Student: The target is an EthD family reductase from Rhodococcus: MYRLVAAYNHPEDPEKFLEHYRNVHSKLALKQQGIRNYEWGVCSTPDGSTPPHFLVAVCDWDSKEAMLADMASPEGQQGAADLENFAQAGVSFDFYEITKDI

The starting binder is a nanobody, numbered sequentially along its chain: EVQLVESGGGVVQPGRSLRLSCAASGFRMEYHNLHWVRQAPGKGLEWIGNIAAFDITYYNPSLKSLVTISRDDSTNTLYLQMNSLRAEDTAIYYCARTDYDDDDGEPSLYWGKGTLVTVSS

The predicted pose of the binder on its target:
């Protein structure tokens, strides 16, 4: 199982970010045929302070090869191109093979 | 507006290397799928390869050992490195960006104007 974690920086307008993410971006991401799990959330901290990132999204594929196939597909390319429409404050990406201890 | 401007073409001797550039404006290159395509005199278009998000590259299998695609997101510039050039590499070289705004069925491409590479002794 291969995972992408996308961490979005705090946008100038969080409400507009969420409107676009919920109504447009997440639906584009789900068009990718190889995705096995897709989840996201608005970040918080245990003490109520401002978290380092605004929103984190997690995508899983069966393998690195399955992820690369989605990234080469029209659906994956359209999803990546959409970042320009809402992620102006920046986003970082981590890719890794999952090691499960439970 | 979306613009793509190729440069670095010219006359080059066989066996030499050449790097072509494609300067982009009107969009952030790092999120888009960008292609190199060439057209030899009297021939159809030949796809060389592309670079997608996360710098993931794909190549025409017949050219894979001879070319390298890269980009510099800080300068919004796409590159094509070509090695061991031969007369058959004489062509107009185009960069292109996938356009998702055209319709739901098939994406189309925004094309540059091309740069001519002539491999001649």
């Amino acid at each position: 199982m291969y995972r992408l974690v996308a961490a979005y920086n705090h946008p100038e307008d969080p409400e507009k970010f969420l409107e676009h993410y919920r109504n447009v971006h997440s639906k584009l991401a789900l068009k990718q045929q190889g995705i096995r799990n897709y989840e996201w959330g608005v970040c918080s901290t245990p003490d109520g302070s401002t978290p380092p990132h605004f929103l984190v999204a997690v995508c899983d594929w069966d393998s690195k090869e399955a992820m690369l196939a989605d990234m080469a597909s029209p659906e994956g390319q359209q999803g990546a191109a959409d970042l320009e429409n809402f992620a102006q404050a920046g986003v970082s990406f981590d890719f890794y093979e999952i090691t499960k201890d439970i | 507006e979306v613009q793509l401007v190729e440069s670095g073409g010219g006359v080059v001797q066989p066996g030499r290397s050449l790097r072509l550039s494609c300067a982009a404006s009107g969009f952030r290159m790092e999120y888009h799928n960008l292609h190199w395509v060439r057209q030899a005199p009297g021939k159809g278009l030949e796809w060389i390869g592309n670079i997608a998000a996360f710098d993931i590259t794909y190549y025409n299998p017949s050219l894979k050992s001879l070319v390298t695609i890269s980009r510099d997101d800080s300068t919004n510039t796409l590159y094509l490195q070509m090695n061991s050039l031969r007369a058959e590499d004489t062509a107009i070289y185009y960069c292109a960006r996938t356009d998702y705004d055209d319709d739901d069925g098939e994406p189309s491409l925004y094309w540059g104007k091309g740069t001519l590479v002539t491999v001649s002794s």

Where do they meet?

Tutor: Every structure and outcome here is a computed prediction, with no lab measurement behind it. In the binder's CDR2, Phe54, Ile56 and Tyr58 cover a hydrophobic target patch: helix residues Leu68, Met71 and Ala72, and strand residues Phe93 and Phe95. From CDR1, Arg28, Tyr31, His32 and Asn33 line a more polar helical stretch, from target Gln77 to Glu84. Tyr100 in CDR3 meets target Gln77 and Gln78.

Student: Is the Asn33Ile variant a stronger binder?

Tutor: No, it's predicted to be weaker. Binder Asn33 rests against target Gln77 and hydrogen-bonds to it. Isoleucine's side chain cannot make that bond, which may explain the loss, though the variant's placement is uncertain. The starting design remains the incumbent, our best so far.

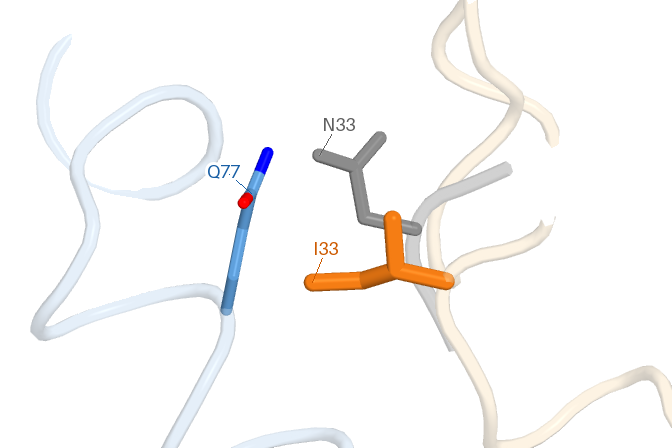
Asn33Ile beside target Gln77, with the old side chain gray, the new one orange and the target blue. Throughout, dashed lines are the polar contacts of just the one model drawn; some don't hold up in repeat predictions, and the text doesn't count them.

Student: Does Phe54Asp make the association less stable?

Tutor: Yes, far less stable in the prediction. Binder Phe54 nestles among target Met71, Phe93 and Phe95, whereas the variant finds no reliable position. Aspartate removes the ring and brings a charge that is probably costly to bury among nonpolar groups.

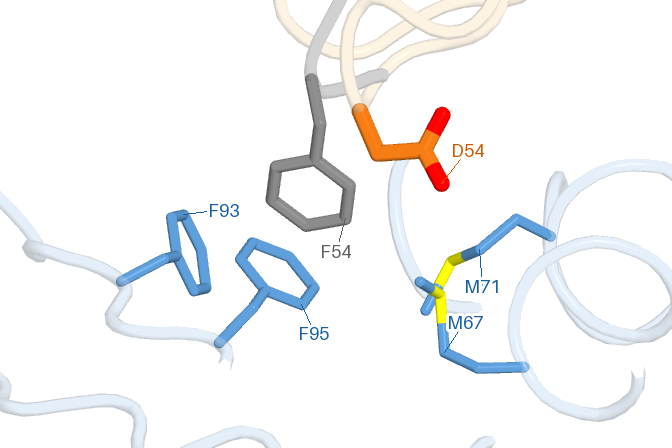
Phe54Asp laid onto the earlier design's pose, with target Met67, Met71, Phe93 and Phe95.

Student: Following Leu34Met/Tyr58Ala, how does the binder compare with the incumbent?

Tutor: It's predicted to bind better, so both mutations carry forward. Binder position 34 has no steady target contact before or after. Tyr58 touches target Ala72 and hydrogen-bonds to the backbone of target Leu68, and alanine gives up both interactions. The contacts don't explain the gain, and neither mutation can be credited alone.

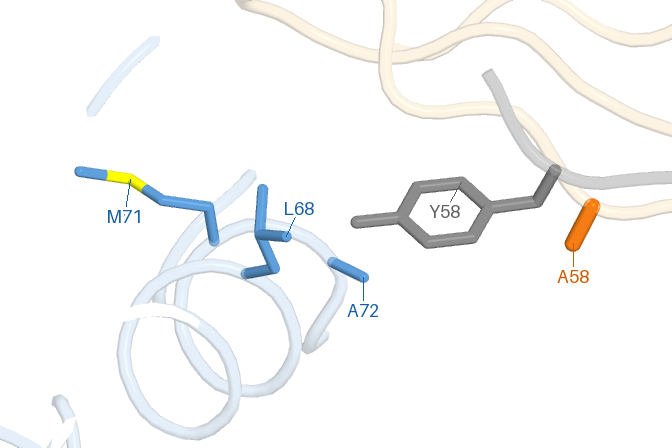
Tyr58Ala with target Leu68, Met71 and Ala72.

Student: Can you tell me whether Phe54Tyr improves or worsens binding?

Tutor: It worsens predicted binding. The ring still meets target Met71, Phe93 and Phe95, and now reaches Ala80 too. Its added hydroxyl may be poorly accommodated in these nonpolar surroundings, so an extra contact need not help.

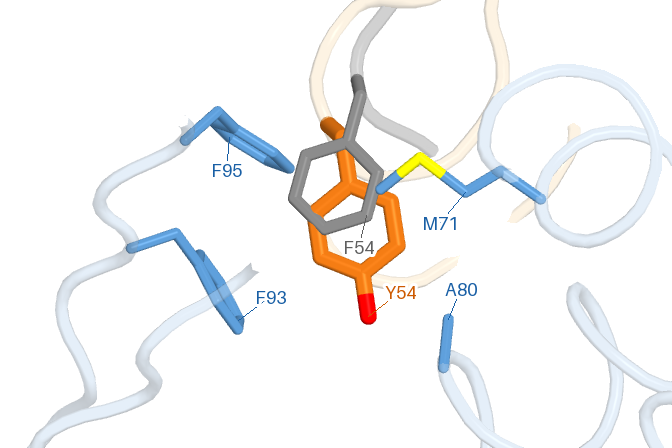
Phe54Tyr with target Met71, Ala80, Phe93 and Phe95.

Student: Is the His32Tyr variant a stronger binder?

Tutor: No, it's predicted to be much weaker. Binder His32 lies against target Ala81 and hydrogen-bonds to Glu84. With tyrosine, the nanobody cannot be placed with confidence. Perhaps the larger rigid ring holds its hydrogen-bonding group in an unsuitable spot for that glutamate.

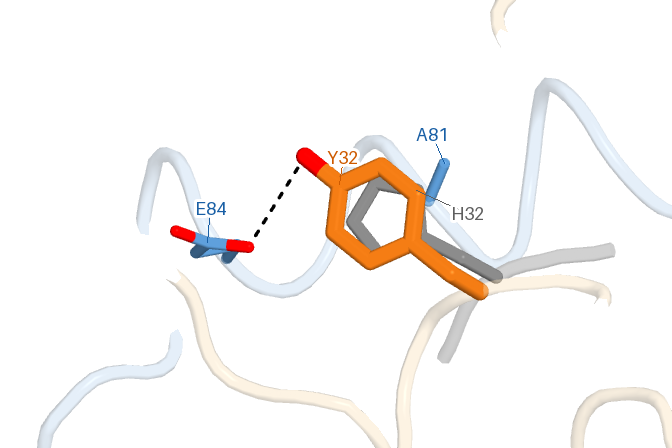
His32Tyr with target Ala81 and Glu84.

Student: Does Arg28Ile make the association less stable?

Tutor: No, computed stability is about the same, and the incumbent keeps Arg28. Either residue hydrogen-bonds to target Glu84 through the binder's backbone, which is probably why the side chain matters little.

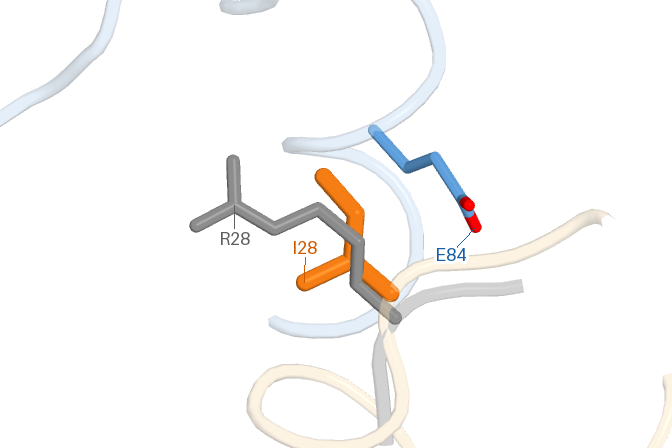
Arg28Ile with target Glu84.

Student: Following Ile56Arg, how does binding compare with the incumbent's?

Tutor: It's expected to be far worse. Binder Ile56 sits against target Leu68 and Met71, while the variant has no dependable binding arrangement. A long, charged side chain seems a poor substitute for a compact hydrophobic one on this patch.

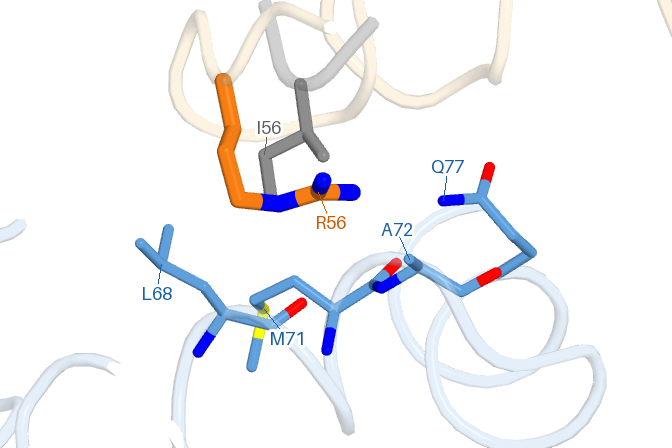
Ile56Arg with target Leu68, Met71, Ala72 and Gln77.

Student: Does Tyr100Arg improve or worsen binding?

Tutor: It sharply worsens modelled binding. In the incumbent, Tyr100 lies across target Pro74, Gln77 and Gln78. Arginine leaves the docking uncertain, possibly because its flexible chain cannot replace a broad ring resting on the helix.

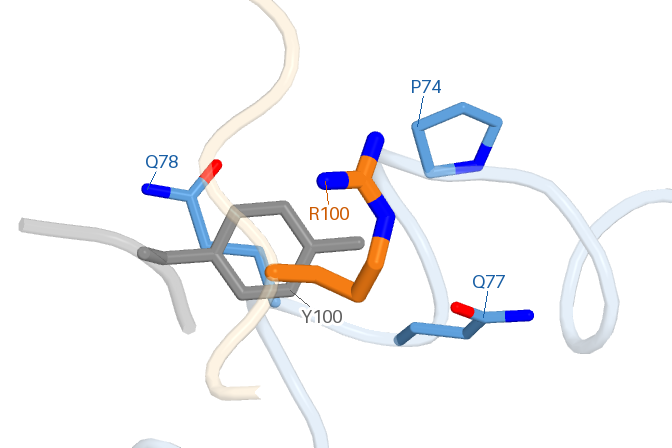
Tyr100Arg with target Pro74, Gln77 and Gln78.

Student: Is the Phe54Ile variant a stronger binder?

Tutor: No, the prediction makes it far weaker. The ring's contacts with target Met71, Phe93 and Phe95 give way to an unresolved interface. Hydrophobicity alone appears insufficient: isoleucine is shorter and branched, with no flat face to offer the target's aromatic rings.

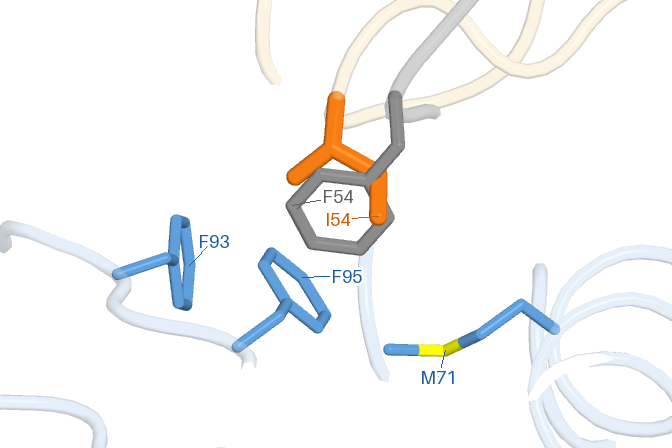
Phe54Ile with target Met71, Phe93 and Phe95.

Student: Does His32Tyr/Asp102Arg make the association less stable?

Tutor: Yes, the modelled association is much less stable, with no trustworthy geometry. The binder gives up the histidine that engages target Ala81 and Glu84, while its Asp102, in CDR3, has no consistent contact to lose. His32Tyr alone already causes a large drop, so we can say only that Asp102Arg doesn't rescue it.

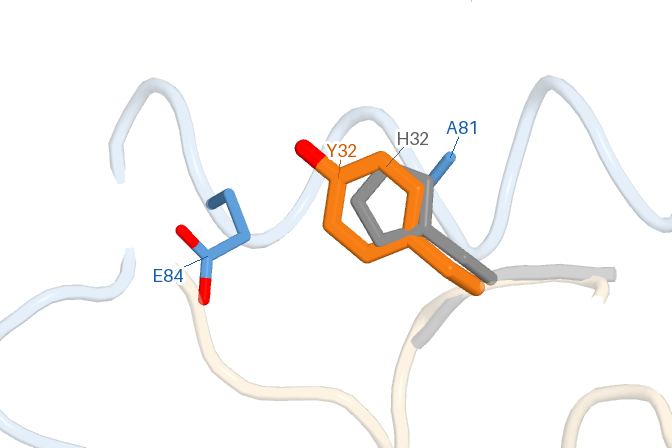
His32Tyr from the paired variant, with target Ala81 and Glu84.

Student: With Phe54Asn, how does the binder compare with the incumbent?

Tutor: It's predicted to bind far worse, and its position on the target becomes unclear. Asparagine is small and polar, and presumably cannot fill the ring's place among target Met71, Phe93 and Phe95. Since it is neutral, charge is probably not the whole problem with aspartate here.

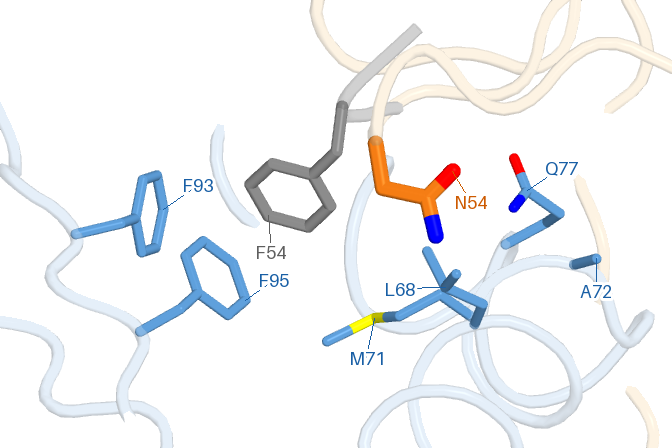
Phe54Asn laid onto the earlier design's pose, with target Leu68, Met71, Ala72, Gln77, Phe93 and Phe95.

Student: Can you tell me whether Tyr100Asn improves or worsens binding?

Tutor: It greatly worsens predicted binding. Without the ring against target Pro74, Gln77 and Gln78, no convincing complex emerges. Both a long and a short polar replacement fare badly, suggesting that tyrosine's flat surface matters.

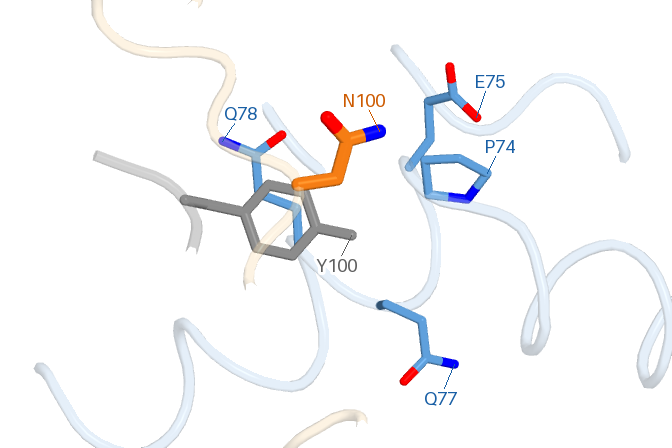
Tyr100Asn laid onto the earlier design's pose, with target Pro74, Glu75, Gln77 and Gln78.

Student: Is the Asn33Thr variant a stronger binder?

Tutor: Yes, it's predicted to be stronger and becomes the incumbent. In the preceding incumbent, Asn33 touches target Gln77 but lacks the starting design's hydrogen bond. Thr33 makes both the contact and the bond. Elsewhere, binder Tyr31 gains contact with target Val91, and binder Tyr100 with target Ala81. Threonine branches like isoleucine, so its hydroxyl or smaller size likely makes the difference.

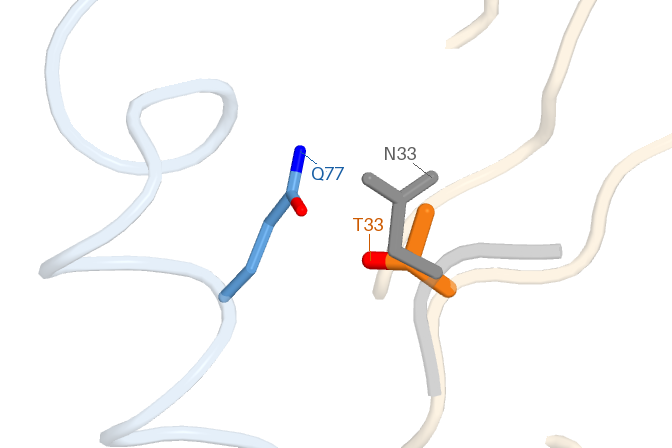
Asn33Thr with target Gln77.

Student: Does His32Arg make the association less stable?

Tutor: No, the computed association becomes more stable, and this mutation is kept too. Binder Arg32 still touches target Ala81 and now lies along Glu84, forming a salt bridge where histidine offers a hydrogen bond. A flexible, positive side chain plausibly suits that carboxylate better than either ring does. The loop's other contacts shift as well. Binder Tyr31 gains target Ala80 and Phe93 but loses its backbone hydrogen bond with Ala81, and binder Arg28 loses its backbone bond to Glu84.

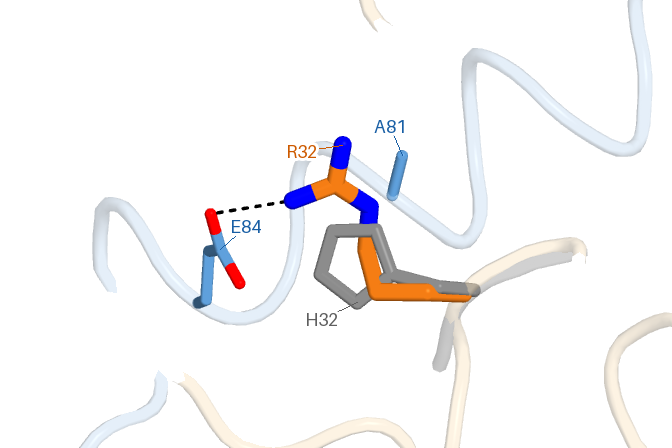
His32Arg with target Ala81 and Glu84.

Student: Following Met29Ile/Ala58Lys, how does the binder compare with the incumbent?

Tutor: It's expected to bind worse, so neither mutation is kept. Binder position 29 makes no steady target contact either way. Nor does Ala58, and Lys58 only grazes target Ala72. Binder Tyr31 loses its contact with target Ala80, which might reflect a shift in CDR1, but the two mutations' effects cannot be separated.

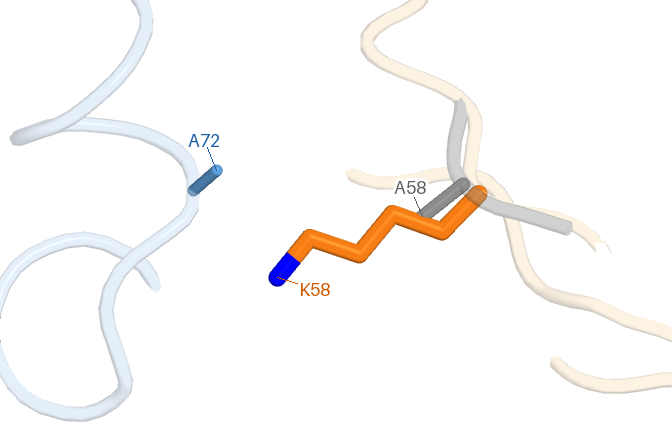
Ala58Lys with target Ala72.

Student: Does Tyr31Phe/Ala52Arg improve or worsen binding?

Tutor: It worsens predicted binding by a wide margin, and the incumbent stands. Binder Phe31 keeps tyrosine's contacts with target Ala80, Leu83 and Phe93, and adds Val91. In CDR2, Ala52 lightly brushes target Met71 and Gln77, whereas Arg52 leans on Gln77. Arginine may crowd a tight space, but the missing hydroxyl at binder position 31 could also matter, and neither mutation appears alone.

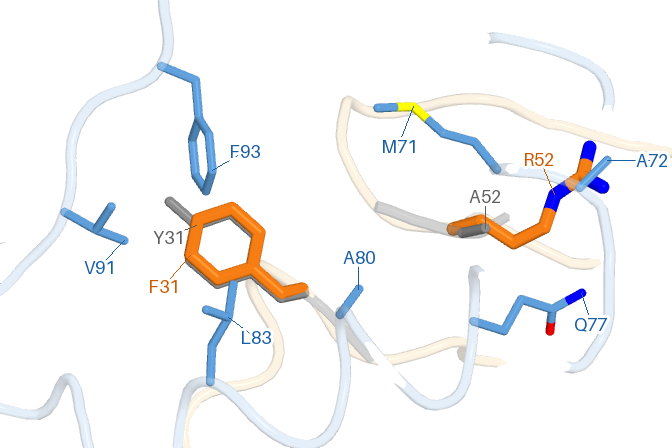
Tyr31Phe/Ala52Arg with target Met71, Ala72, Gln77, Ala80, Leu83, Val91 and Phe93.

Student: Which design comes out best overall?

Tutor: The one carrying His32Arg/Asn33Thr/Leu34Met/Tyr58Ala. It's predicted to bind far better than the starting design, with moderate confidence in the modelled interface.

Its sequence is: EVQLVESGGGVVQPGRSLRLSCAASGFRMEYRTMHWVRQAPGKGLEWIGNIAAFDITAYNPSLKSLVTISRDDSTNTLYLQMNSLRAEDTAIYYCARTDYDDDDGEPSLYWGKGTLVTVSS

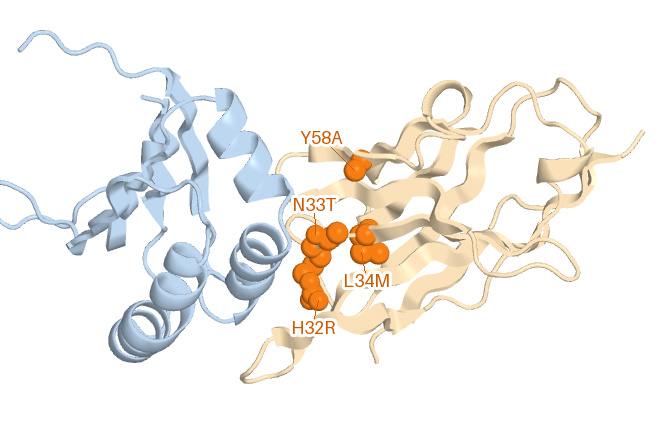
The whole final complex, with the target pale blue, the binder pale orange and the side chains that differ from the start as orange spheres.

Student: So what does this target want from a binder?

Tutor: On the hydrophobic patch, the predictions favor nonpolar side chains of a particular shape. Binder Phe54, against target Met71, Phe93 and Phe95, outperforms every replacement tried, even tyrosine. Beside it, binder Ile56 covers target Leu68, Met71 and Ala72.

Along the more polar stretch, they favor matched partners: a small hydrogen-bonding residue, binder Thr33, for target Gln77, and a flexible positive one, binder Arg32, for target Glu84. Aromatic rings complete the interface. Binder Tyr100 lies over target Gln77, Gln78 and Ala81 and hydrogen-bonds to the backbone of Gln78. Binder Tyr31 meets target Ala80, Leu83 and Phe93, though no variant isolates its contribution. The side chain at binder position 28 seems to matter little, and tyrosine at 58 is dispensable, at least alongside Leu34Met.

The predictions argue against losing the binder's ring at 54 or 100, and against arginine at 56, tyrosine at 32 or isoleucine at 33. More tentatively, since the evidence comes from paired mutations, they favor keeping binder positions 52 and 58 small.